# Substitutions in a minibinder against RaiA

The target is the ribosome-associated translation inhibitor RaiA from a Candidatus Moranbacteria bacterium.

Target sequence: MNIEFYHKNITSLGDATRAYVEEKLEALEKQTDIRDASVDIAQNKDGMFVMHVTVRAASGTEYNAEETQESVNACVDIIQDELRTQIRRDREKTRDLKRRGGRSLKKKMTIDTNARF

Starting binder, 72 residues: GPTPDEIEAAHLARLREVVAEGSPRTRLQANQVHLEFEDELLARFPSPAVSREIARRTRAFYRVQRALLEAQ

The predicted pose of the binder on its target:
Amino acid sequence: MNIEFYHKNITSLGDATRAYVEEKLEALEKQTDIRDASVDIAQNKDGMFVMHVTVRAASGTEYNAEETQESVNACVDIIQDELRTQIRRDREKTRDLKRRGGRSLKKKMTIDTNARF
Amino acid sequence: GPTPDEIEAAHLARLREVVAEGSPRTRLQANQVHLEFEDELLARFPSPAVSREIARRTRAFYRVQRALLEAQ
Repeated sequence: MNIEFYHKNITSLGDATRAYVEEKLEALEKQTDIRDASVDIAQNKDGMFVMHVTVRAASGTEYNAEETQESVNACVDIIQDELRTQIRRDREKTRDLKRRGGRSLKKKMTIDTNARF
Repeated sequence: GPTPDEIEAAHLARLREVVAEGSPRTRLQANQVHLEFEDELLARFPSPAVSREIARRTRAFYRVQRALLEAQ
């Protein structure tokens, strides 16, 4: 997958930290086909790191997560777990629709991402 | 190479120097020392099995950083 990094209030991530973030996000490819991800990293006035990740699946579905932690690796560890959960729930929803026959004409709107940014 | 304790001690010494200088860029510089500490730990100890140890040390580092900055 293609991963883009955006930084605010820090100069850059070190090479090892960037590789750690990339490895954690690339692991999500085991659950679904992912086209790209964007990683926004900022440091707030309290000195904590705020990370926001947007992952776009090949299906067009977007998954979003944001965390504020004392370290960048802690942010991405939590975000990875959150994104895994979102992807799993989305896949279970699709599986449940197939089990019901999937031919119901009374479809409801499905919320497949949240708009936290 | 250096142990995690030695890496931590070196970066804490740098953190104290940055805060003692007290420039208008002190918070940005302290944040960068924090990132460099985490980066060096990840670079030298890349095993996923030590991820919790790295997180524990970076959290402890941040607590010292916060205390030093609040004392200004």

The site includes the beginnings of two target helices, around A16 and V72, and a strand region around target Q43 and F49. On binder helix 2, E38 and D39 hydrogen-bond to the backbone where those helices begin, L35 rests against target I10 and F49, and L42 lies against target A16, T17 and Y20. Binder helix 3 reaches target Y20, E70, S71 and the turn around D46.

Every structure and verdict here reflects a computer prediction of the interface, not a laboratory measurement. Each candidate is built from the best design so far, called the baseline, and its substitutions carry forward only if it improves on that design. Residues belong to the binder unless marked as the target's.

## H34F, L35K, D39N and T58V

In the variant with H34F, L35K, D39N and T58V, the predicted bond with the target is far weaker than in the baseline. No reliable pose emerges. L35K puts a charge where leucine met the hydrophobic target residues I10 and F49, while D39N removes one beside the backbone of target A16 and T17. Either could hurt, as could losing the hydrogen bonds of H34 and T58.

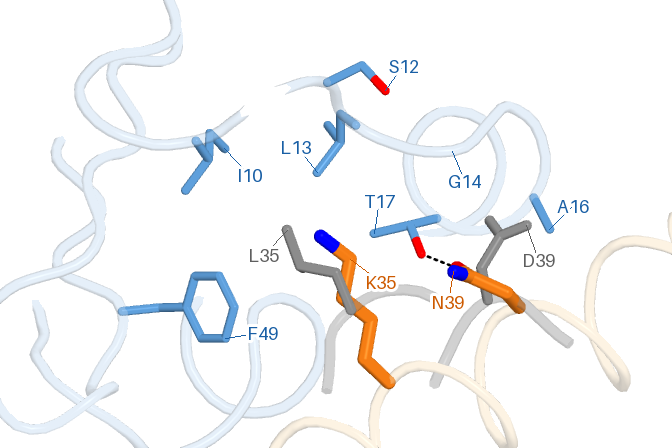
D39N and L35K are shown near target I10, A16, T17 and F49, with old side chains gray, new ones orange and target residues blue. Dashes in these pictures mark polar contacts in a single prediction; only those that persist from model to model count as bonds in the text.

## E38M

With E38M in place, predicted binding is far weaker than for the baseline. E38 hydrogen-bonds to the backbone of target V72 and N73, whereas the methionine variant cannot be placed with confidence. The first turn of a helix exposes backbone NH groups that suit a carboxylate, and methionine probably fails to satisfy them.

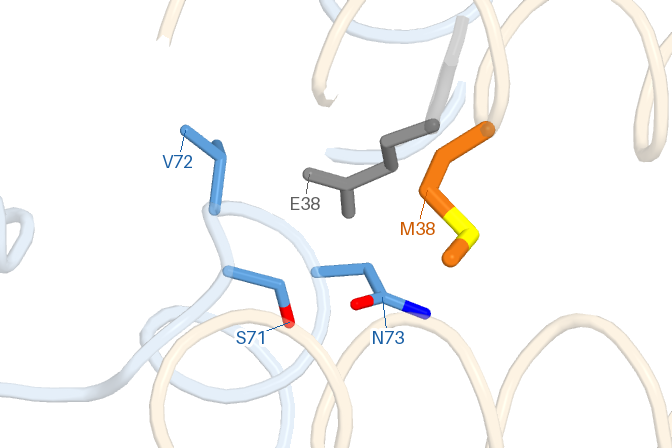
E38M is laid onto the baseline pose beside target S71, V72 and N73.

## L42S

Relative to the baseline, L42S lowers predicted affinity. Leucine covers target A16, T17 and Y20, and with serine the pose becomes uncertain. A small polar side chain likely leaves this partly hydrophobic patch exposed.

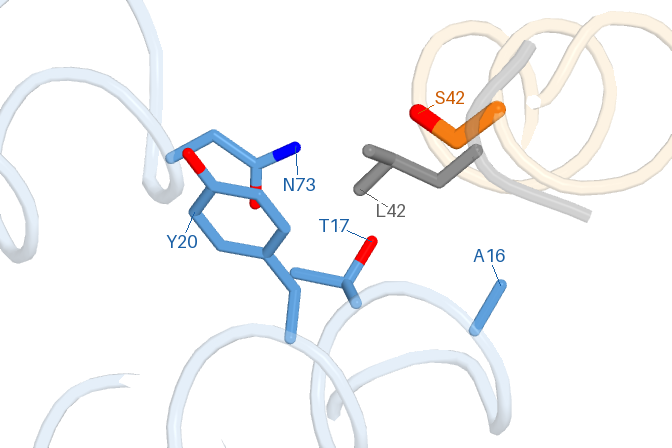
L42S is shown with target A16, T17, Y20 and N73.

## H34Y, E38N, A43M and S51I

For H34Y, E38N, A43M and S51I, the computed call is far worse. The candidate has no dependable pose, so only the old contacts offer clues. Asparagine shortens and neutralizes the side chain that reached target V72 and N73, and isoleucine cannot reproduce the hydrogen bond from S51 to target Y20. The individual effects cannot be separated.

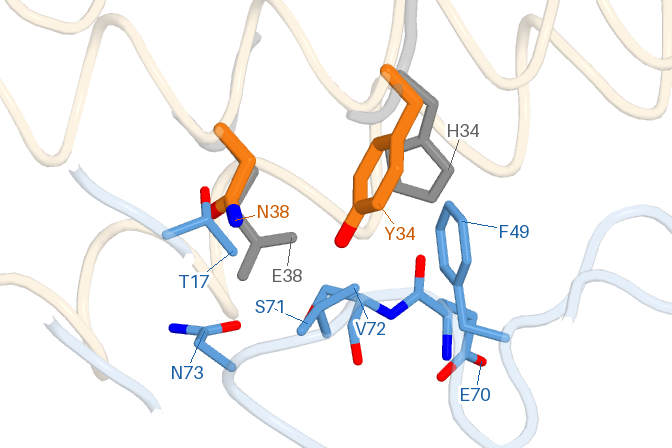
H34Y and E38N are laid onto the baseline pose near target F49, E70, V72 and N73.

## N31S, Q32R, D39E and R59H

Built from the baseline, the variant with N31S, Q32R, D39E and R59H is predicted to be much the weaker binder. The original residues touch target Q43, T11, T17 and E70, respectively, while the new contacts are unresolved. D39E keeps the charge, but its extra length may misplace the carboxylate. The other substitutions could matter as much.

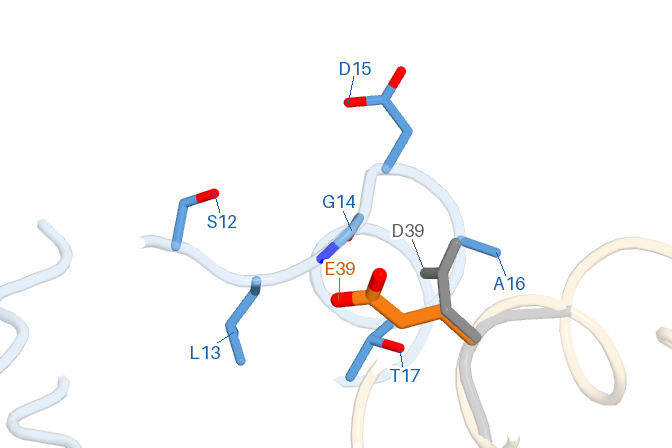
D39E is overlaid on the baseline pose beside target S12 through T17.

## D39S and L42F

Judged against the baseline, D39S with L42F confers diminished predicted binding. Both original residues contact target A16 and T17, and their replacements yield no trustworthy pose. Serine lacks aspartate's charge, and phenylalanine may be too bulky for leucine's place.

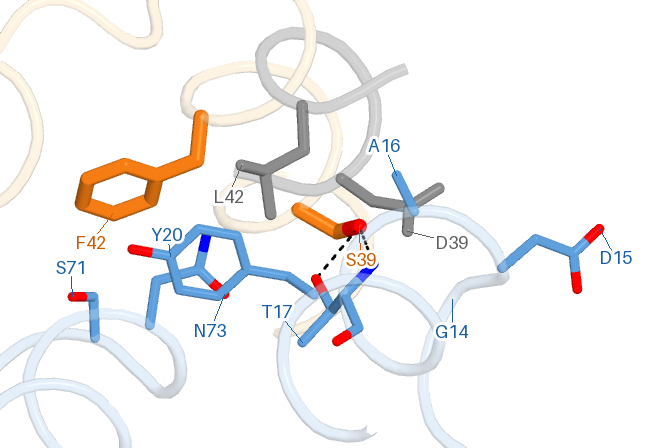
D39S and L42F appear with target G14, A16, T17 and Y20.

## A55K

In the A55K variant, the modelled bond with the target is far stronger than in the baseline. Alanine only grazes target N73, but lysine lies along target N73 and D77 and forms a salt bridge with the latter. E38 and T58 also gain hydrogen bonds to target N73. The likely lesson is that a long, positive side chain can reach an acidic partner that a short one leaves unused. A55K joins the baseline.

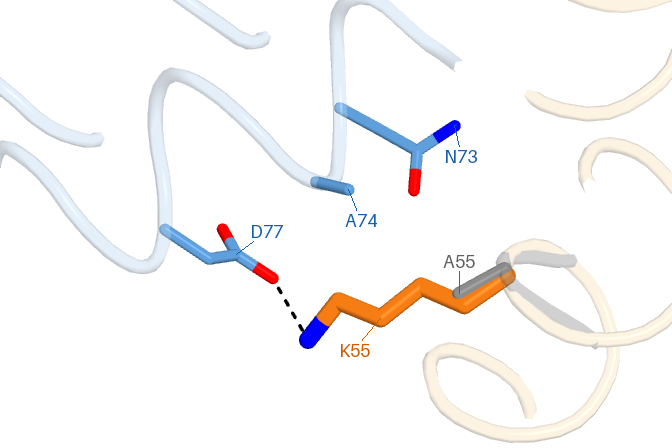
A55K is shown with target N73, A74 and D77.

## L42Y and R63Q

With L42Y and R63Q in place, binding is expected to be far weaker than for the new baseline. The pose is uncertain. Tyrosine may crowd the surface that leucine covers at target A16, T17 and Y20, and neutral glutamine cannot keep the salt bridge from R63 to target E70.

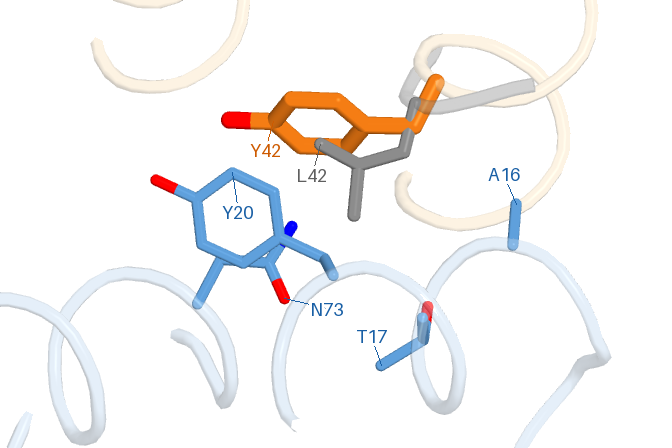
L42Y is shown with target A16, T17, Y20 and N73.

## H34K

Compared with the baseline, H34K lowers computed affinity. Histidine rests on target F49 and hydrogen-bonds to the backbone of target E70, while lysine finds no lasting partner here. S51 gains a hydrogen bond to target Y20, but that apparently does not offset the losses, which include those from Q32 to target T11 and from T58 to target S71.

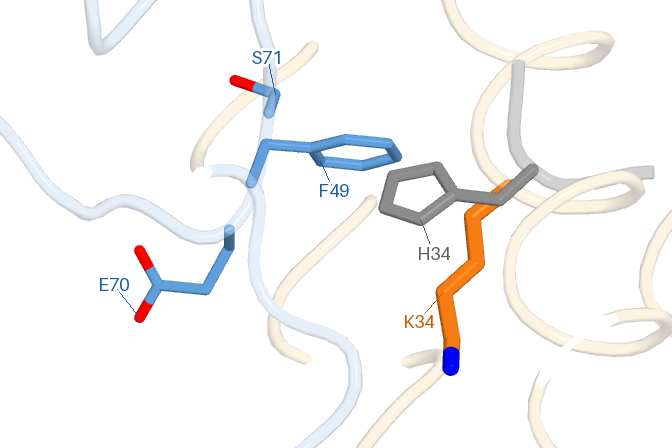
H34K appears beside target F49, E70 and S71.

## Q65L

For Q65L, the predicted verdict is far worse. Neither side chain makes steady contact with the target, so direct contacts do not explain the result. Elsewhere, N31 loses its hydrogen bond to target Q43, and E38 loses part of its hold on target V72 and N73, which suggests an indirect shift in the fit.

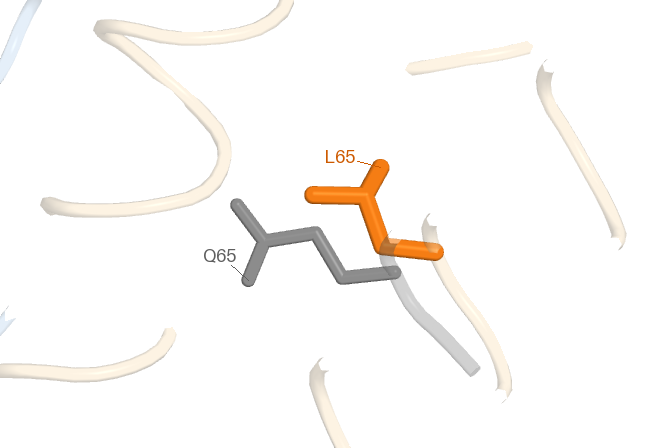
Q65L is shown with the old binder laid onto the new pose and no target residue close enough to draw.

## R27M, L35G, E38Q and R59M

The candidate carrying R27M, L35G, E38Q and R59M is modelled as a far weaker binder than the baseline. It has no reliable placement. Glycine removes the side chain that met target F49 and may loosen helix 2, while glutamine removes the charge facing target V72 and N73. The arginines that touched target K45 and E70 go too, so no single cause can be assigned.

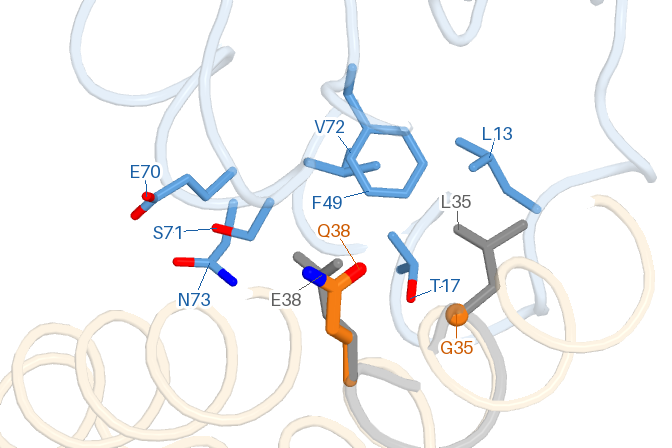
E38Q and L35G are laid onto the baseline pose near target F49, V72 and N73.

## L35M, E38D, A43L and Y62G

Judged against the baseline, L35M, E38D, A43L and Y62G confer greatly diminished predicted binding. M35 keeps target F49 and adds target L13 and V72, while position 43 still only brushes target A16. D38 loses glutamate's hydrogen bonds to target V72 and N73, suggesting that reach matters as well as charge. G62 also gives up tyrosine's contacts around target D46, M48 and E70.

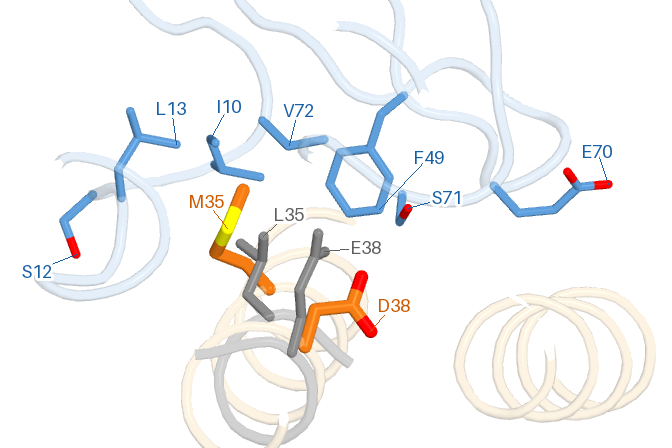
L35M and E38D are shown with target L13, F49, S71 and V72.

## L35S and E38R

In the variant with L35S and E38R, the computed bond with the target is far weaker than in the baseline. No convincing pose is found. Serine offers little to target F49, and arginine brings a positive charge toward the helix start at target V72, which probably prefers a negative one.

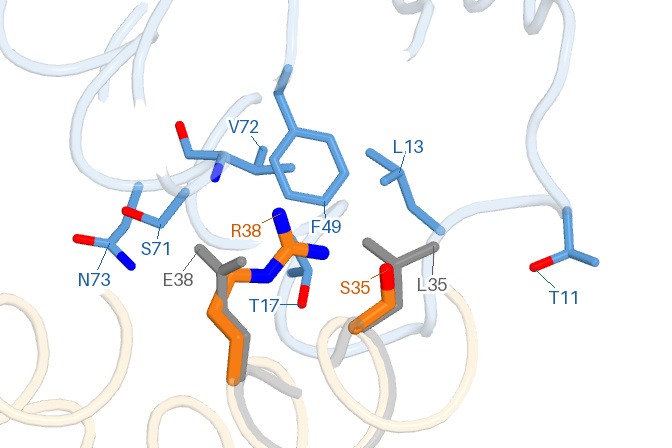
E38R and L35S are overlaid on the baseline pose near target F49, V72 and N73.

## D39S and K55R

With D39S and K55R in place, modelled binding is far weaker than for the baseline. D39 hydrogen-bonds to the backbone of target D15, A16 and T17 and to the side chain of target T17. Serine keeps only the bond to target A16. R55 preserves the salt bridge to target D77 but shifts onto target A74, and E38 and T58 lose hydrogen bonds to target N73. Both substitutions may contribute.

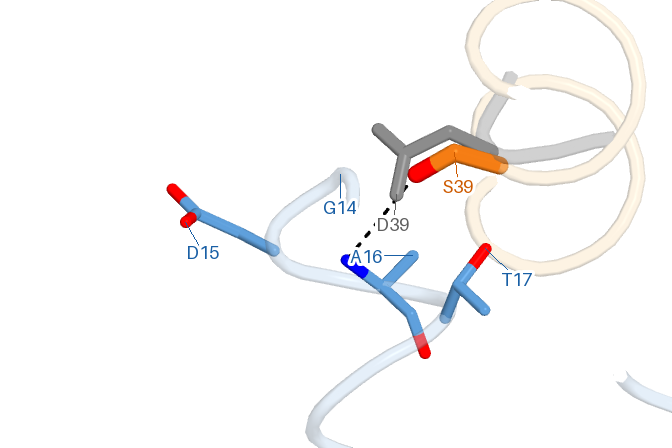
D39S is shown with target G14, D15, A16 and T17.

## R59H

Relative to the baseline, R59H lowers expected affinity. Histidine stays against target E70 and adds a hydrogen bond to it, but T58 loses its bonds to target S71 and N73. Those losses, or the reduced positive charge near target E70, may outweigh the local gain.

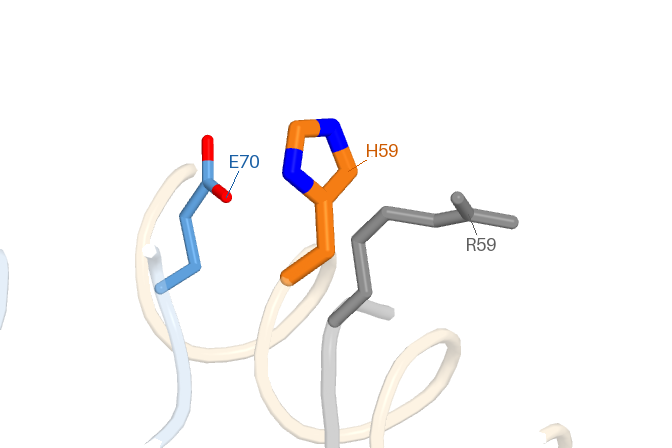
R59H appears beside target E70.

## H34K and S51H

For H34K with S51H, the computed call is better. H51 settles against target Y20, which serine hardly reached. K34 gives up histidine's contact with target F49 but hydrogen-bonds to the backbone of target G47 as well as E70. N31 gains contact with target G47 and F49, although E38 loses target V72.

Because H34K alone fares worse on the same baseline, S51H appears to make the difference, either by itself or by helping the lysine fit. Both substitutions join the baseline.

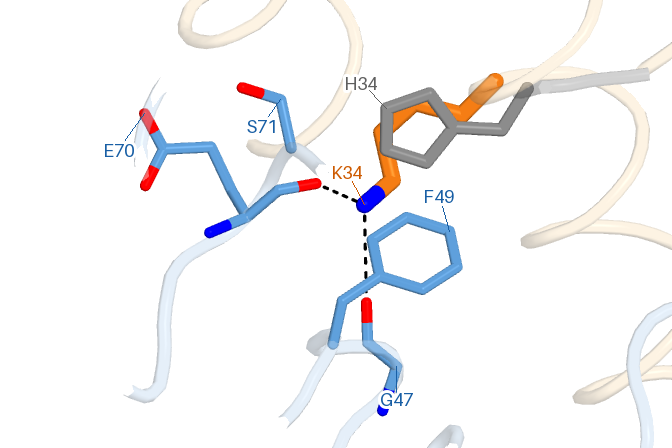
H34K is shown with target G47, F49, E70 and S71.

## L28Q and R59S

Built from the updated baseline, the variant with L28Q and R59S is predicted to be the weaker binder. Leucine rests on target Q43, which glutamine only skims. S59 replaces arginine's packing and salt bridge at target E70 with a hydrogen bond. K34 gains contact with target F49, apparently too little to compensate.

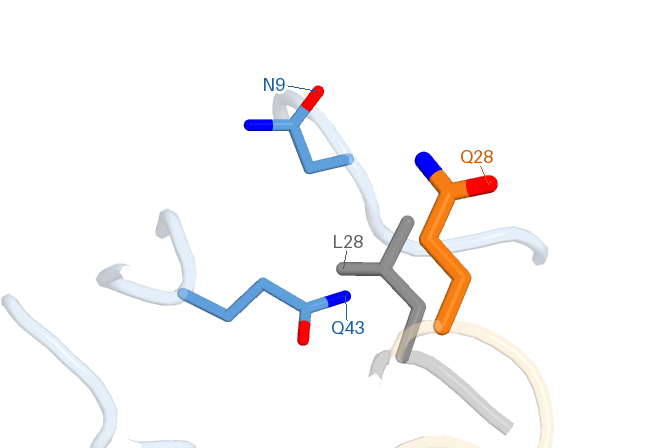
L28Q appears with target N9 and Q43.

## I7V, L28R, V50G and Y62G

Judged against the baseline, I7V, L28R, V50G and Y62G confer improved predicted binding. Positions 7 and 50 have no steady target contact before or after. R28 loses leucine's packing against target Q43, and G62 retains only a faint touch on target E70. Meanwhile, K34 gains a salt bridge to target E70, and N31 trades several contacts for backbone-mediated hydrogen bonds with target Q43 and N44.

Removing the tyrosine may let its neighbors rearrange, but the contacts do not clearly explain the gain, and Y62G also appears in an earlier, much poorer candidate. All four substitutions carry forward together.

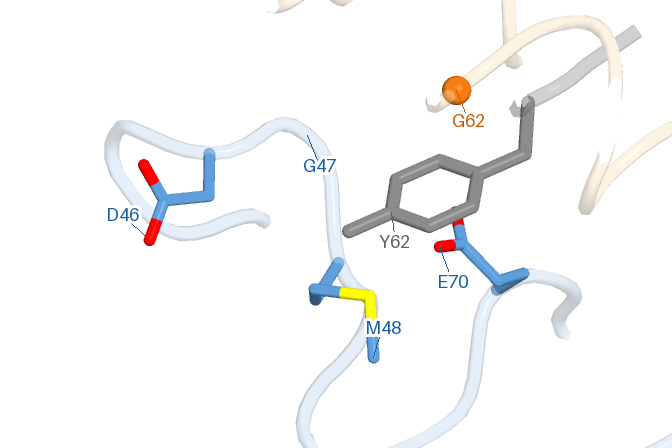
Y62G is shown with target D46, G47, M48 and E70.

## The resulting design

The best design carries I7V, L28R, H34K, V50G, S51H, A55K and Y62G. It is predicted to bind far better than the start, with a confidently modelled interface.

Final sequence: GPTPDEVEAAHLARLREVVAEGSPRTRRQANQVKLEFEDELLARFPSPAGHREIKRRTRAFGRVQRALLEAQ

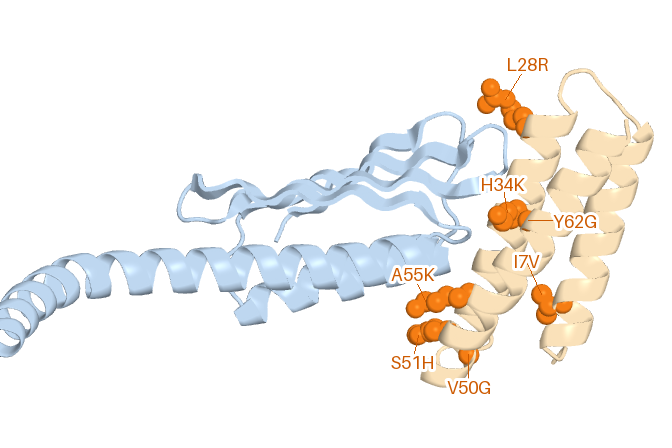
The whole complex shows the target in pale blue and the binder in pale orange, with side chains that differ from the start as orange spheres.

## What this target wants from a binder

The predictions favor an acidic pair on helix 2: E38 at the helix start formed by target V72 and N73, and D39 at the one formed by target D15 to T17. Every candidate that alters either fares worse, although only E38M is tested alone. Beside them, medium-sized hydrophobic side chains appear to fit, with L35 on target I10, L13 and F49, and L42 on target A16, T17 and Y20.

Around this core, the predictions favor positive charges facing the target's acids. The clearest gain is K55 reaching target D77, while K34, R59 and R66 gather around target E70. K34 is favored only in the company of H51, which lies against target Y20.

The predictions argue against neutralizing, reversing or resizing the acidic pair, and against polar residues or glycine at 35, serine or aromatic rings at 42, and replacing R59, though much of this evidence comes from combined substitutions. They also disfavor leucine at 65, a reminder that a position without steady target contact is not necessarily free to change.